The target is a helix-turn-helix transcriptional regulator from Lachnospiraceae.

Target sequence: MRLIAIANLTNDVYRDELPDSYMHALLYHIASLLQEMPIPLSHHKFYPAFSKIRLEILNSPQMDWSVDSMADSVNLSPSYFQHLYKEFFGIPCMREVILARLRLAKFYLSTTDQSIQSLAALCGYESDLHFMKQFKKNMNMTPSQYRASCR

Starting minibinder sequence: GSVKEFLERYEDEFIEISEEEFEFQLNQEVVKNAQKWEFSFKDDDGNPVKIKVALAPDGQLFIFIFRKGKIKIKIFSREEAEELVKEFLSQ

Folding the sequences together gives this model.
Amino acid sequence: MRLIAIANLTNDVYRDELPDSYMHALLYHIASLLQEMPIPLSHHKFYPAFSKIRLEILNSPQMDWSVDSMADSVNLSPSYFQHLYKEFFGIPCMREVILARLRLAKFYLSTTDQSIQSLAALCGYESDLHFMKQFKKNMNMTPSQYRASCR
Amino acid sequence: GSVKEFLERYEDEFIEISEEEFEFQLNQEVVKNAQKWEFSFKDDDGNPVKIKVALAPDGQLFIFIFRKGKIKIKIFSREEAEELVKEFLSQ
Repeated sequence: MRLIAIANLTNDVYRDELPDSYMHALLYHIASLLQEMPIPLSHHKFYPAFSKIRLEILNSPQMDWSVDSMADSVNLSPSYFQHLYKEFFGIPCMREVILARLRLAKFYLSTTDQSIQSLAALCGYESDLHFMKQFKKNMNMTPSQYRASCR
Repeated sequence: GSVKEFLERYEDEFIEISEEEFEFQLNQEVVKNAQKWEFSFKDDDGNPVKIKVALAPDGQLFIFIFRKGKIKIKIFSREEAEELVKEFLSQ
């Protein structure tokens, strides 16, 4: 809608009423448009609880993370939890756990002399074979090669 | 509500910008795709005032005030725009 300058075109008795009327019409139109817009994802009722879970993953990736336990904490099905997590943050929740664990592993590899087996456990892996395979898949080198490159 | 009350309520929240900054704002992709309105009136002292409004697709509301040769802007978040609409229309 194009509401052009009518109040400025005349010296009539409605001078004060015309601008107010245009502002009302404009804001009614804006109200209608805002109602038709998708709700921003950050306003979703679950967004605060999901953000808290995400922060916990990023701060403590070594914990025992599972889709089932995370979904239970917000009273959602695992399938719906996974969908909504990806919608909110653009990444599957278990992928985020993996990347956060590998970030923690890189920290230990560069700052300590702990064995690869000990490191895997500290990063939340039950198997050092699984840890080494996942590390190499994501880093394109083994944990030992990564440690050597930090020298 | 009224335009006069709107201008008085938000007077300190509007930031003066240059003509170059105004052109930059108009050329932003979100503003280029916005729905736009404008209207003009005279304030109590007889000075011409022009108001340009743009509603971006994400719900941000850009309001430009042209008065006494100066350009002022306020960008309302979607939440602030919803509050503005509610307050203005309820009075």

All structures and binding effects described here were computed, not measured in the laboratory.

The first candidate carried Q25Y, in the binder's second helix, where the glutamine had no steady contact with the target. The mutation was predicted to be neutral. The tyrosine found no lasting partner either, and the starting design remained the current lead.

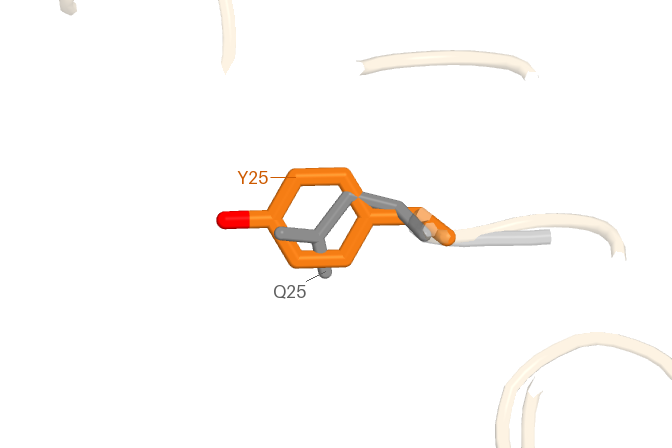
Q25Y, with the old side chain gray and the new one orange; target residues, blue in the close-ups, are too distant to appear here. Here and below, any dashes link polar atoms that lie close in one sampled model; the description keeps to bonds found in a majority of the models.

Q25Y/D58N/E79P combined that tyrosine with changes at loop residue D58, which grazed target M37, and fourth-helix residue E79, which packed against and hydrogen-bonded to target H43. This was a better predicted binder and became the current lead. N58 still only grazed M37, and neither Y25 nor P79 had a steady contact, so the contacts did not explain the gain. Removing two negative charges may have helped, but no mutation could be credited individually.

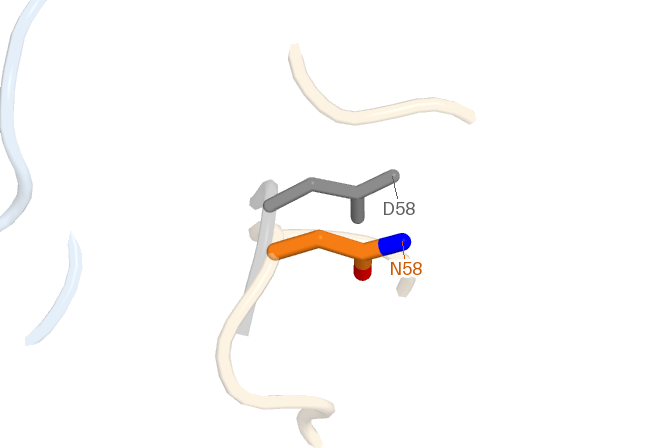
D58N, with no target residue near enough to draw.

R78K altered a fourth-helix arginine that hydrogen-bonded to the backbone of target L34 and P38. The candidate was predicted to bind more weakly and was dropped. Lysine kept the bond to L34 and packed on L34 and M37, but lost P38. Arginine's broad guanidinium group probably bridges backbone carbonyls better than a single amine can.

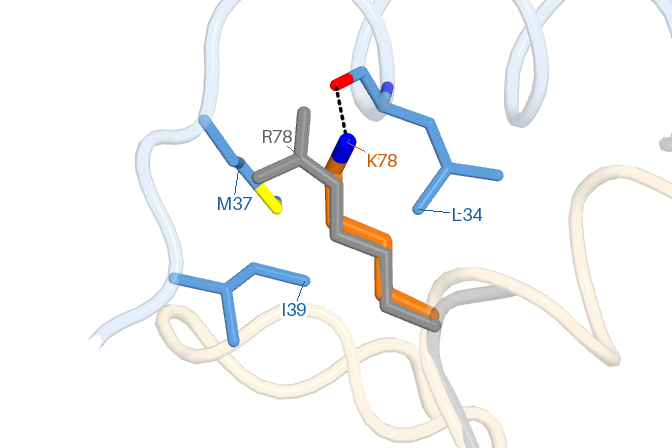
R78K beside target L34, M37 and I39.

Q35I/E38Y/L55W changed the binder's first two strands. Q35 had packed on target L33, E38 had paired backbone to backbone with target A5, and L55 had rested on target I30, L33 and M37. The set was predicted to destabilize the complex severely, and no reliable binding mode emerged. Tryptophan may have been too bulky for the leucine's site, though the other mutations could also have contributed.

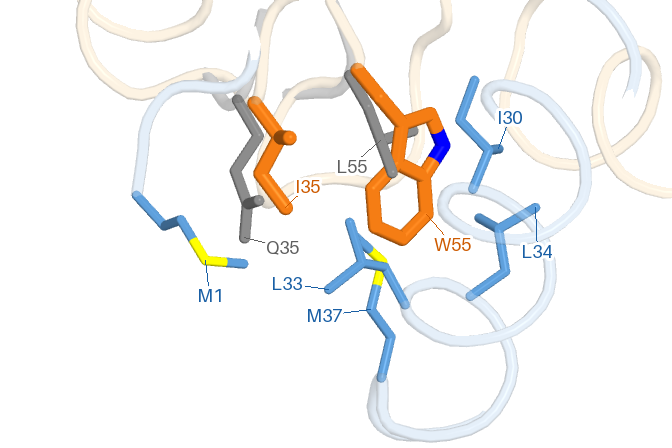
L55W and Q35I overlaid on the lead's pose, near target M1, I30, L33, L34 and M37.

In F41L/A56L/F88V, the replaced residues were F41 in the first strand, on target P19; A56 in the second, just reaching target M37; and F88 in the fourth helix, on target M23, H24 and L27. This was a far poorer predicted binder that could not be placed confidently on the target. Shrinking two phenylalanines plausibly removed hydrophobic packing, but their effects could not be separated from that of A56L.

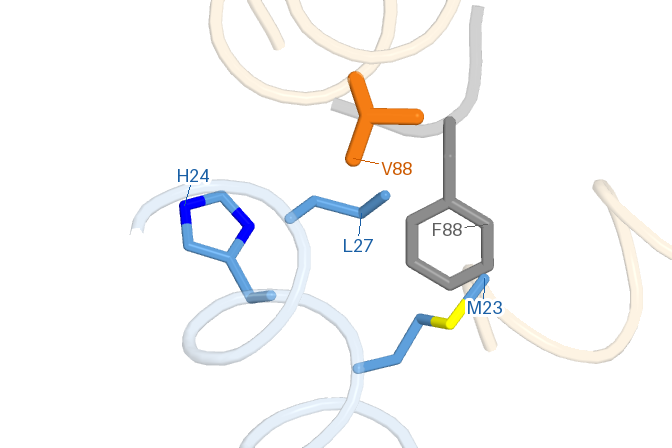
F88V with target M23, H24 and L27.

L55Q put a polar amide in place of the leucine lying against target I30, L33 and M37. It was predicted to be strongly deleterious, leaving the binder's position uncertain. Burying an amide among nonpolar side chains is costly, and together with the tryptophan candidate, this suggested a patch suited to a medium-sized hydrophobic residue.

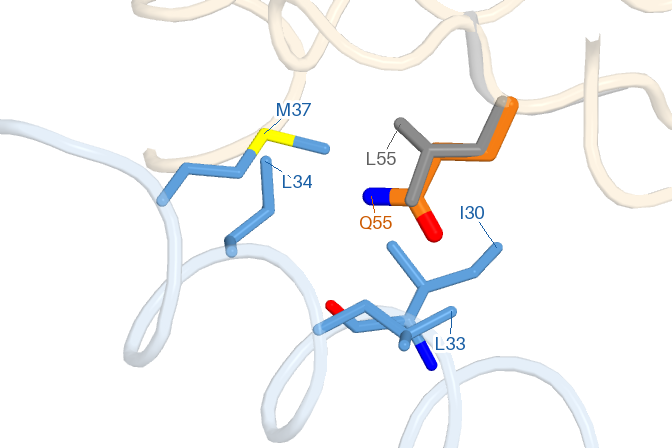
L55Q overlaid on the lead's pose, facing target I30, L33, L34 and M37.

K36G removed a first-strand side chain that only brushed target R2 and L3. The mutation was predicted to stabilize the complex and joined the current lead. G36 formed backbone hydrogen bonds with target R2 and I4, extending the strand pairing along the target's N-terminus. Losing a long, positive side chain near R2 may have let the backbones approach. Elsewhere, binder E21 gained a salt bridge to target K106 and binder S2 bonded to target D20 and H24, while some packing on target L33 and M23 was lost.

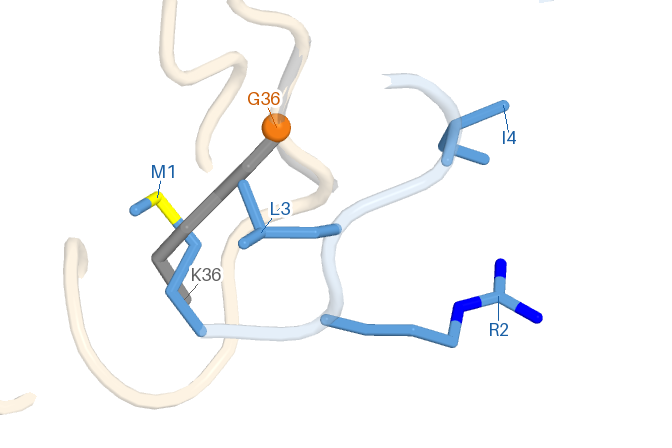
K36G alongside target M1, R2, L3 and I4.

G36K/Q60I/P79E restored two starting residues and changed Q60 in the third strand. G36 had paired with target R2 and I4, and P79 by now touched target S42. Q60 had packed on target F89 and hydrogen-bonded to the backbone of F89 and G90. The candidate was a poorer predicted binder and was set aside. I60 packed on F89 and G90, and E79 bonded to target S42 and Y47, but K36 lost the backbone pairing, a likely contributor to the decline.

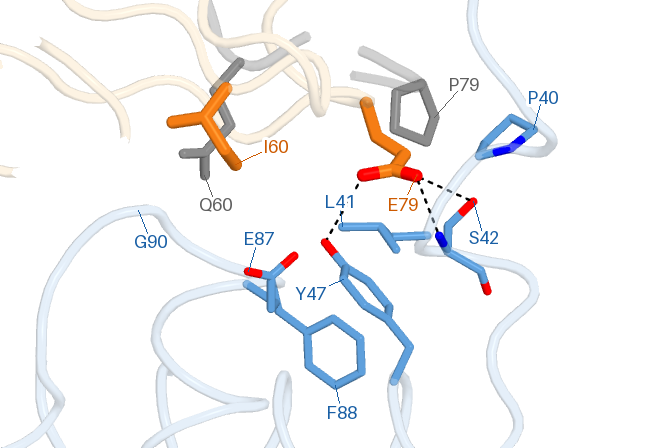
Q60I and P79E among target P40, S42, Y47, E87, F88 and G90.

Q60I was then made alone, replacing the glutamine that lay against target F89 and bonded to the backbone there. This candidate was predicted to bind much more tightly and became the current lead. Isoleucine packed on target F88 and F89, an aromatic surface that probably favors a hydrocarbon over an amide. Binder Y25 now reached target I91, and binder E21 formed a salt bridge with target R95, although the bonds from binder S2 disappeared. The previous decline therefore seemed to stem from one or both reversions.

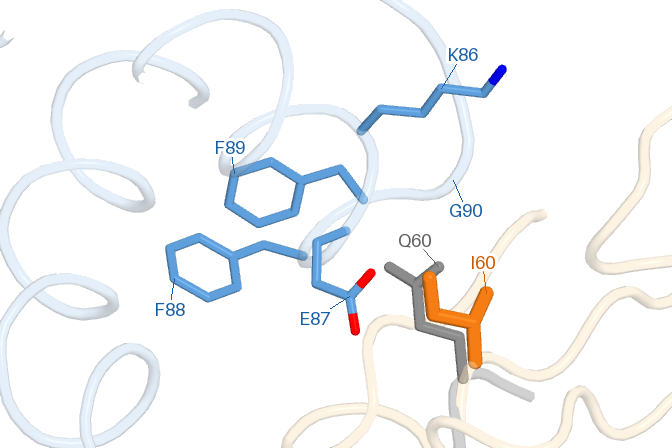
Q60I next to target K86, E87, F88, F89 and G90.

A34S added a hydroxyl to a loop residue whose backbone hydrogen-bonded to target R2. The predicted effect was neutral, and alanine was retained. Serine made the same bond, as expected of a contact that does not use the side chain.

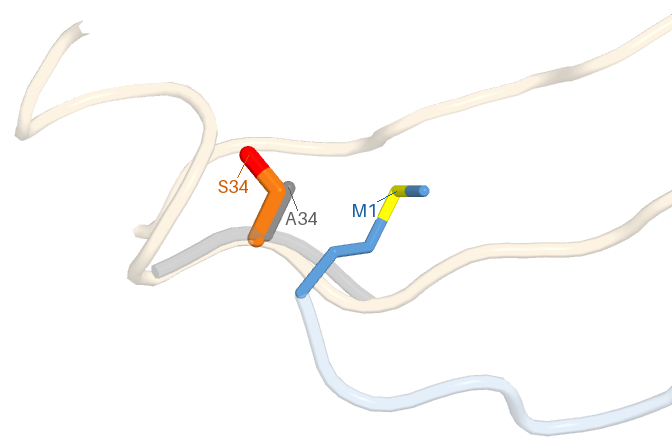
A34S near target M1.

The next candidate was S40L/S77W/R78M. Strand residue S40 had paired with the backbone of target A7 and L9, and loop residue S77 had bonded to target Y47 while touching Y47 and F89. R78 had held the backbone of target L34, M37 and P38 and packed on M37 and I39. Predicted binding was much weaker, with no dependable model of the complex. Methionine cannot supply arginine's hydrogen bonds and tryptophan may have crowded its site, but the causes were not isolated.

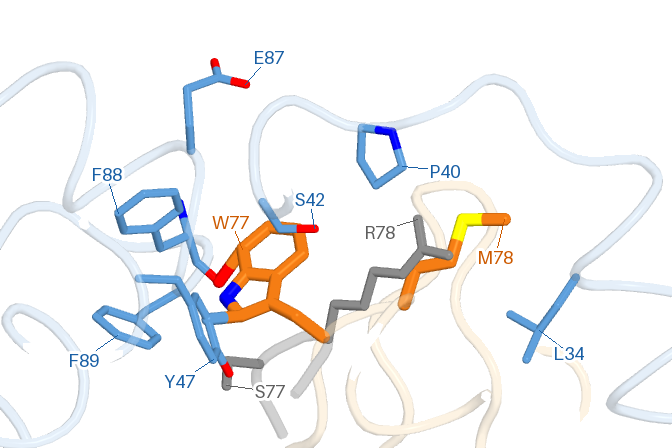
S77W and R78M with target L34, P40, S42, Y47, F88 and F89.

E21G/K50R/N58D involved the second-helix glutamate paired with target R95, a second-strand lysine with no steady contact, and N58, which now bonded to the backbone of target E87. The combination was predicted to be strongly deleterious. The binder shifted: G21 and R50 had no stable partners, D58 met target P40 and H44, and binder Y25 and I60 lost their packing. The missing salt bridge and a new negative charge near E87 were both plausible causes.

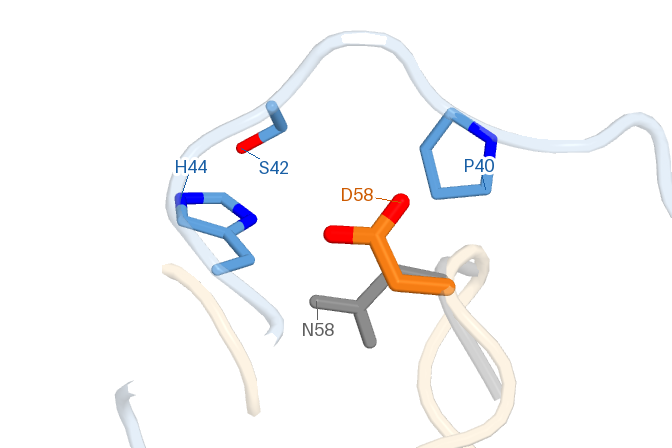
N58D with target P40, S42 and H44.

F6L/F39K/R78W replaced first-helix F6, which sat on target M23; first-strand F39, which contacted target A7, L9, Y22, M23 and L26; and R78, with its bonds to the target backbone. A large destabilization of the complex was predicted, and the binder had no convincing placement. A charge in the largely hydrophobic site of F39 was a likely liability, as was losing the arginine.

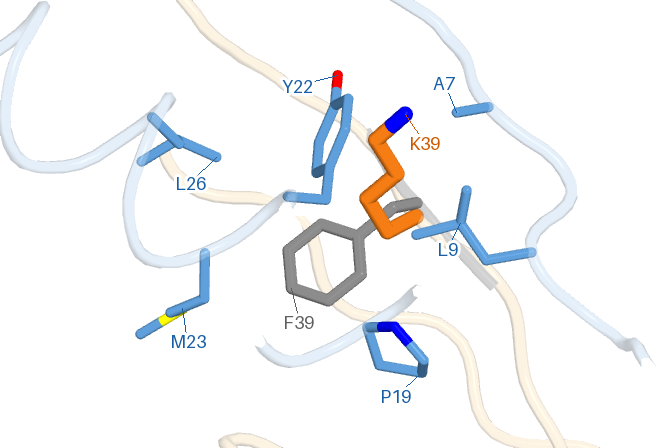
F39K overlaid on the lead's pose, among target A7, L9, P19, Y22, M23 and L26.

In E16Y/E38L/L61W, loop residue E16 had been in marginal contact with target K106, and third-strand L61 with target I30. E38 had paired with the backbone of target A5 and A7 and packed on I6. The candidate was predicted to bind far more weakly, without a trustworthy binding mode. Tryptophan might have disturbed the binder's own packing, but the contacts did not identify a cause.

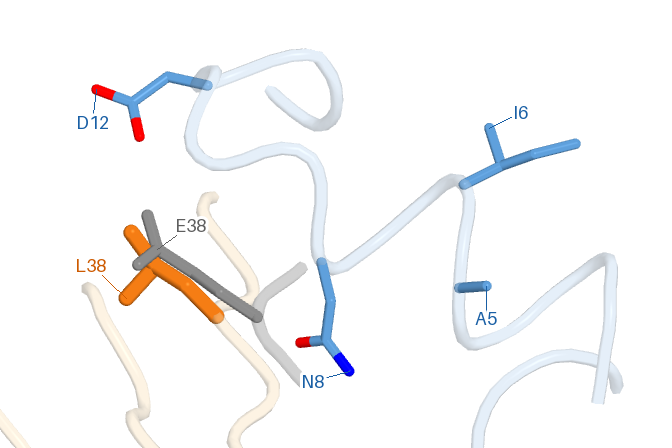
E38L beside target A5, I6, N8 and D12.

E21S shortened and neutralized the binder side chain that formed the salt bridge with target R95. The result was a much poorer predicted binder. Serine hydrogen-bonded to target R95 and N138, but binder I60 lost target F88 and binder S77 lost target Y47. As with the glycine candidate, this suggested that the charge pair helped hold the binder in position.

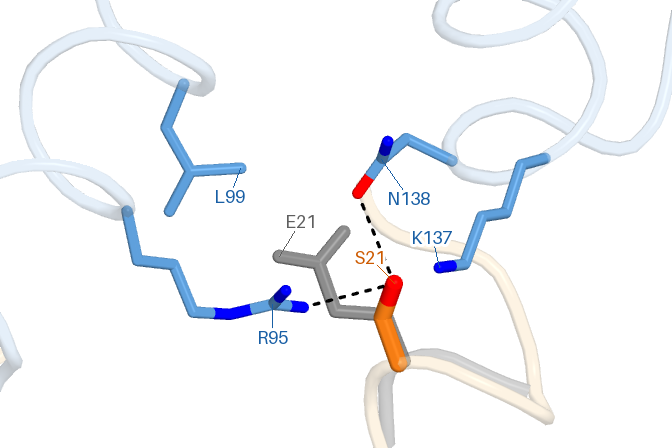
E21S with target R95, L99, K137 and N138.

E16Y, on its own, changed the loop glutamate that lay at the edge of contact with target K106. It was predicted to be highly deleterious. Y16 packed on target M139 and made a backbone bond with target N138, while binder Y25 lost target I91 and binder F39 lost target M23. The new contacts may have drawn the binder out of a better fit, or the charge near K106 may have mattered. This mutation could thus explain part of the loss with E16Y/E38L/L61W.

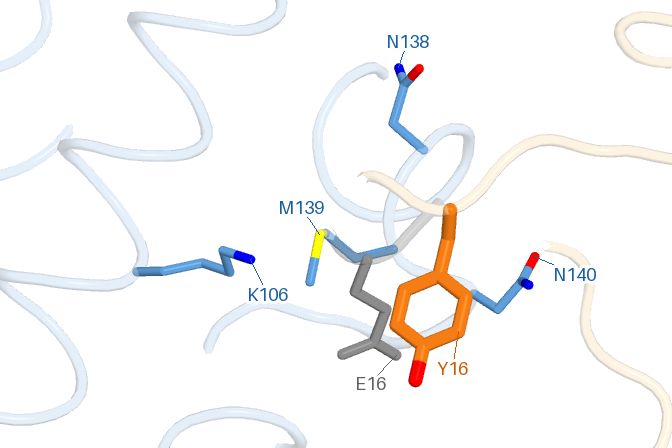
E16Y near target K106, N138, M139 and N140.

S77Y placed an aromatic ring where serine had bonded to target Y47 and nestled against Y47 and F89. It was predicted to destabilize the complex greatly, and no credible arrangement was found. As with the tryptophan tried here, the space was probably too tight for a large ring.

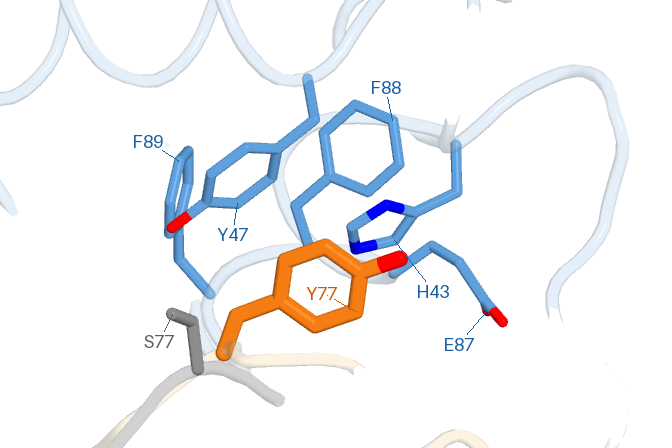
S77Y overlaid on the lead's pose, among target H43, Y47, E87, F88 and F89.

Y25L replaced the second-helix tyrosine that packed on target I91. This candidate was predicted to bind much more weakly. Leucine made no steady contact, and binder I60 and S77 lost packing on the target's aromatic residues. Tyrosine had been neutral when introduced, so its reach apparently became useful only once other mutations brought I91 within range.

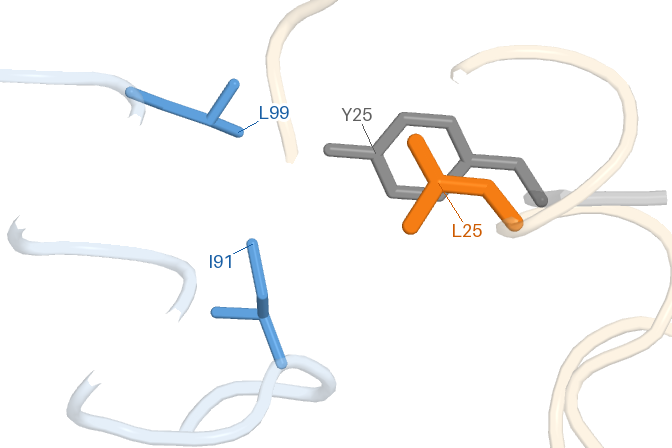
Y25L with target I91 and L99.

The best design overall was the lead established by Q60I. It carried Q25Y/K36G/D58N/Q60I/E79P and was a far better predicted binder than the start, with a confidently modelled interface.

Final sequence: GSVKEFLERYEDEFIEISEEEFEFYLNQEVVKNAQGWEFSFKDDDGNPVKIKVALAPNGILFIFIFRKGKIKIKIFSRPEAEELVKEFLSQ

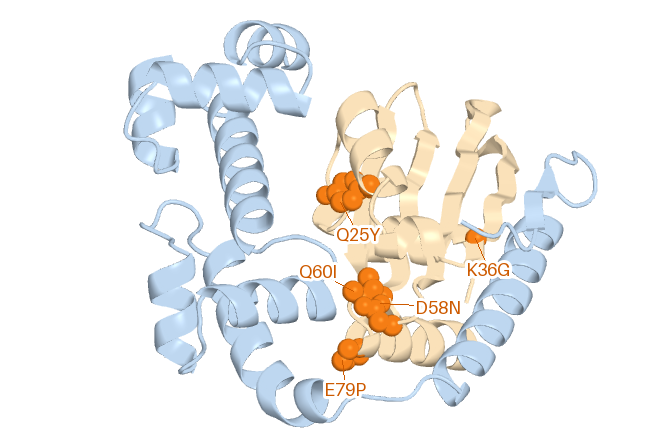
The final complex, with the target pale blue, the binder pale orange and the mutated side chains as orange spheres.

Overall, the predictions favored a binder strand paired with the target's N-terminal segment, with glycine at position 36 and further backbone bonds from positions 34, 38 and 40. They favored hydrophobic cover for the target helix running from P19 to L34, supplied by binder F6, W37, F39, F41, L55, F88 and L89; of these, only L55 was mutated alone. A further patch was best served by binder I60 on target F88 and F89, and binder Y25 on target I91. The preferred polar residues were glutamate at 21 for target R95, arginine at 78 for the target backbone around L34 to P38, and a small serine at 77 beside target Y47. Binder N58 and P79 were favored only as part of a set.

The predictions argued against polar or charged residues in the hydrophobic sites, large rings at 77, tyrosine at 16, and shorter side chains at 21, 25 or 78. New local contacts were not enough when packing was lost elsewhere.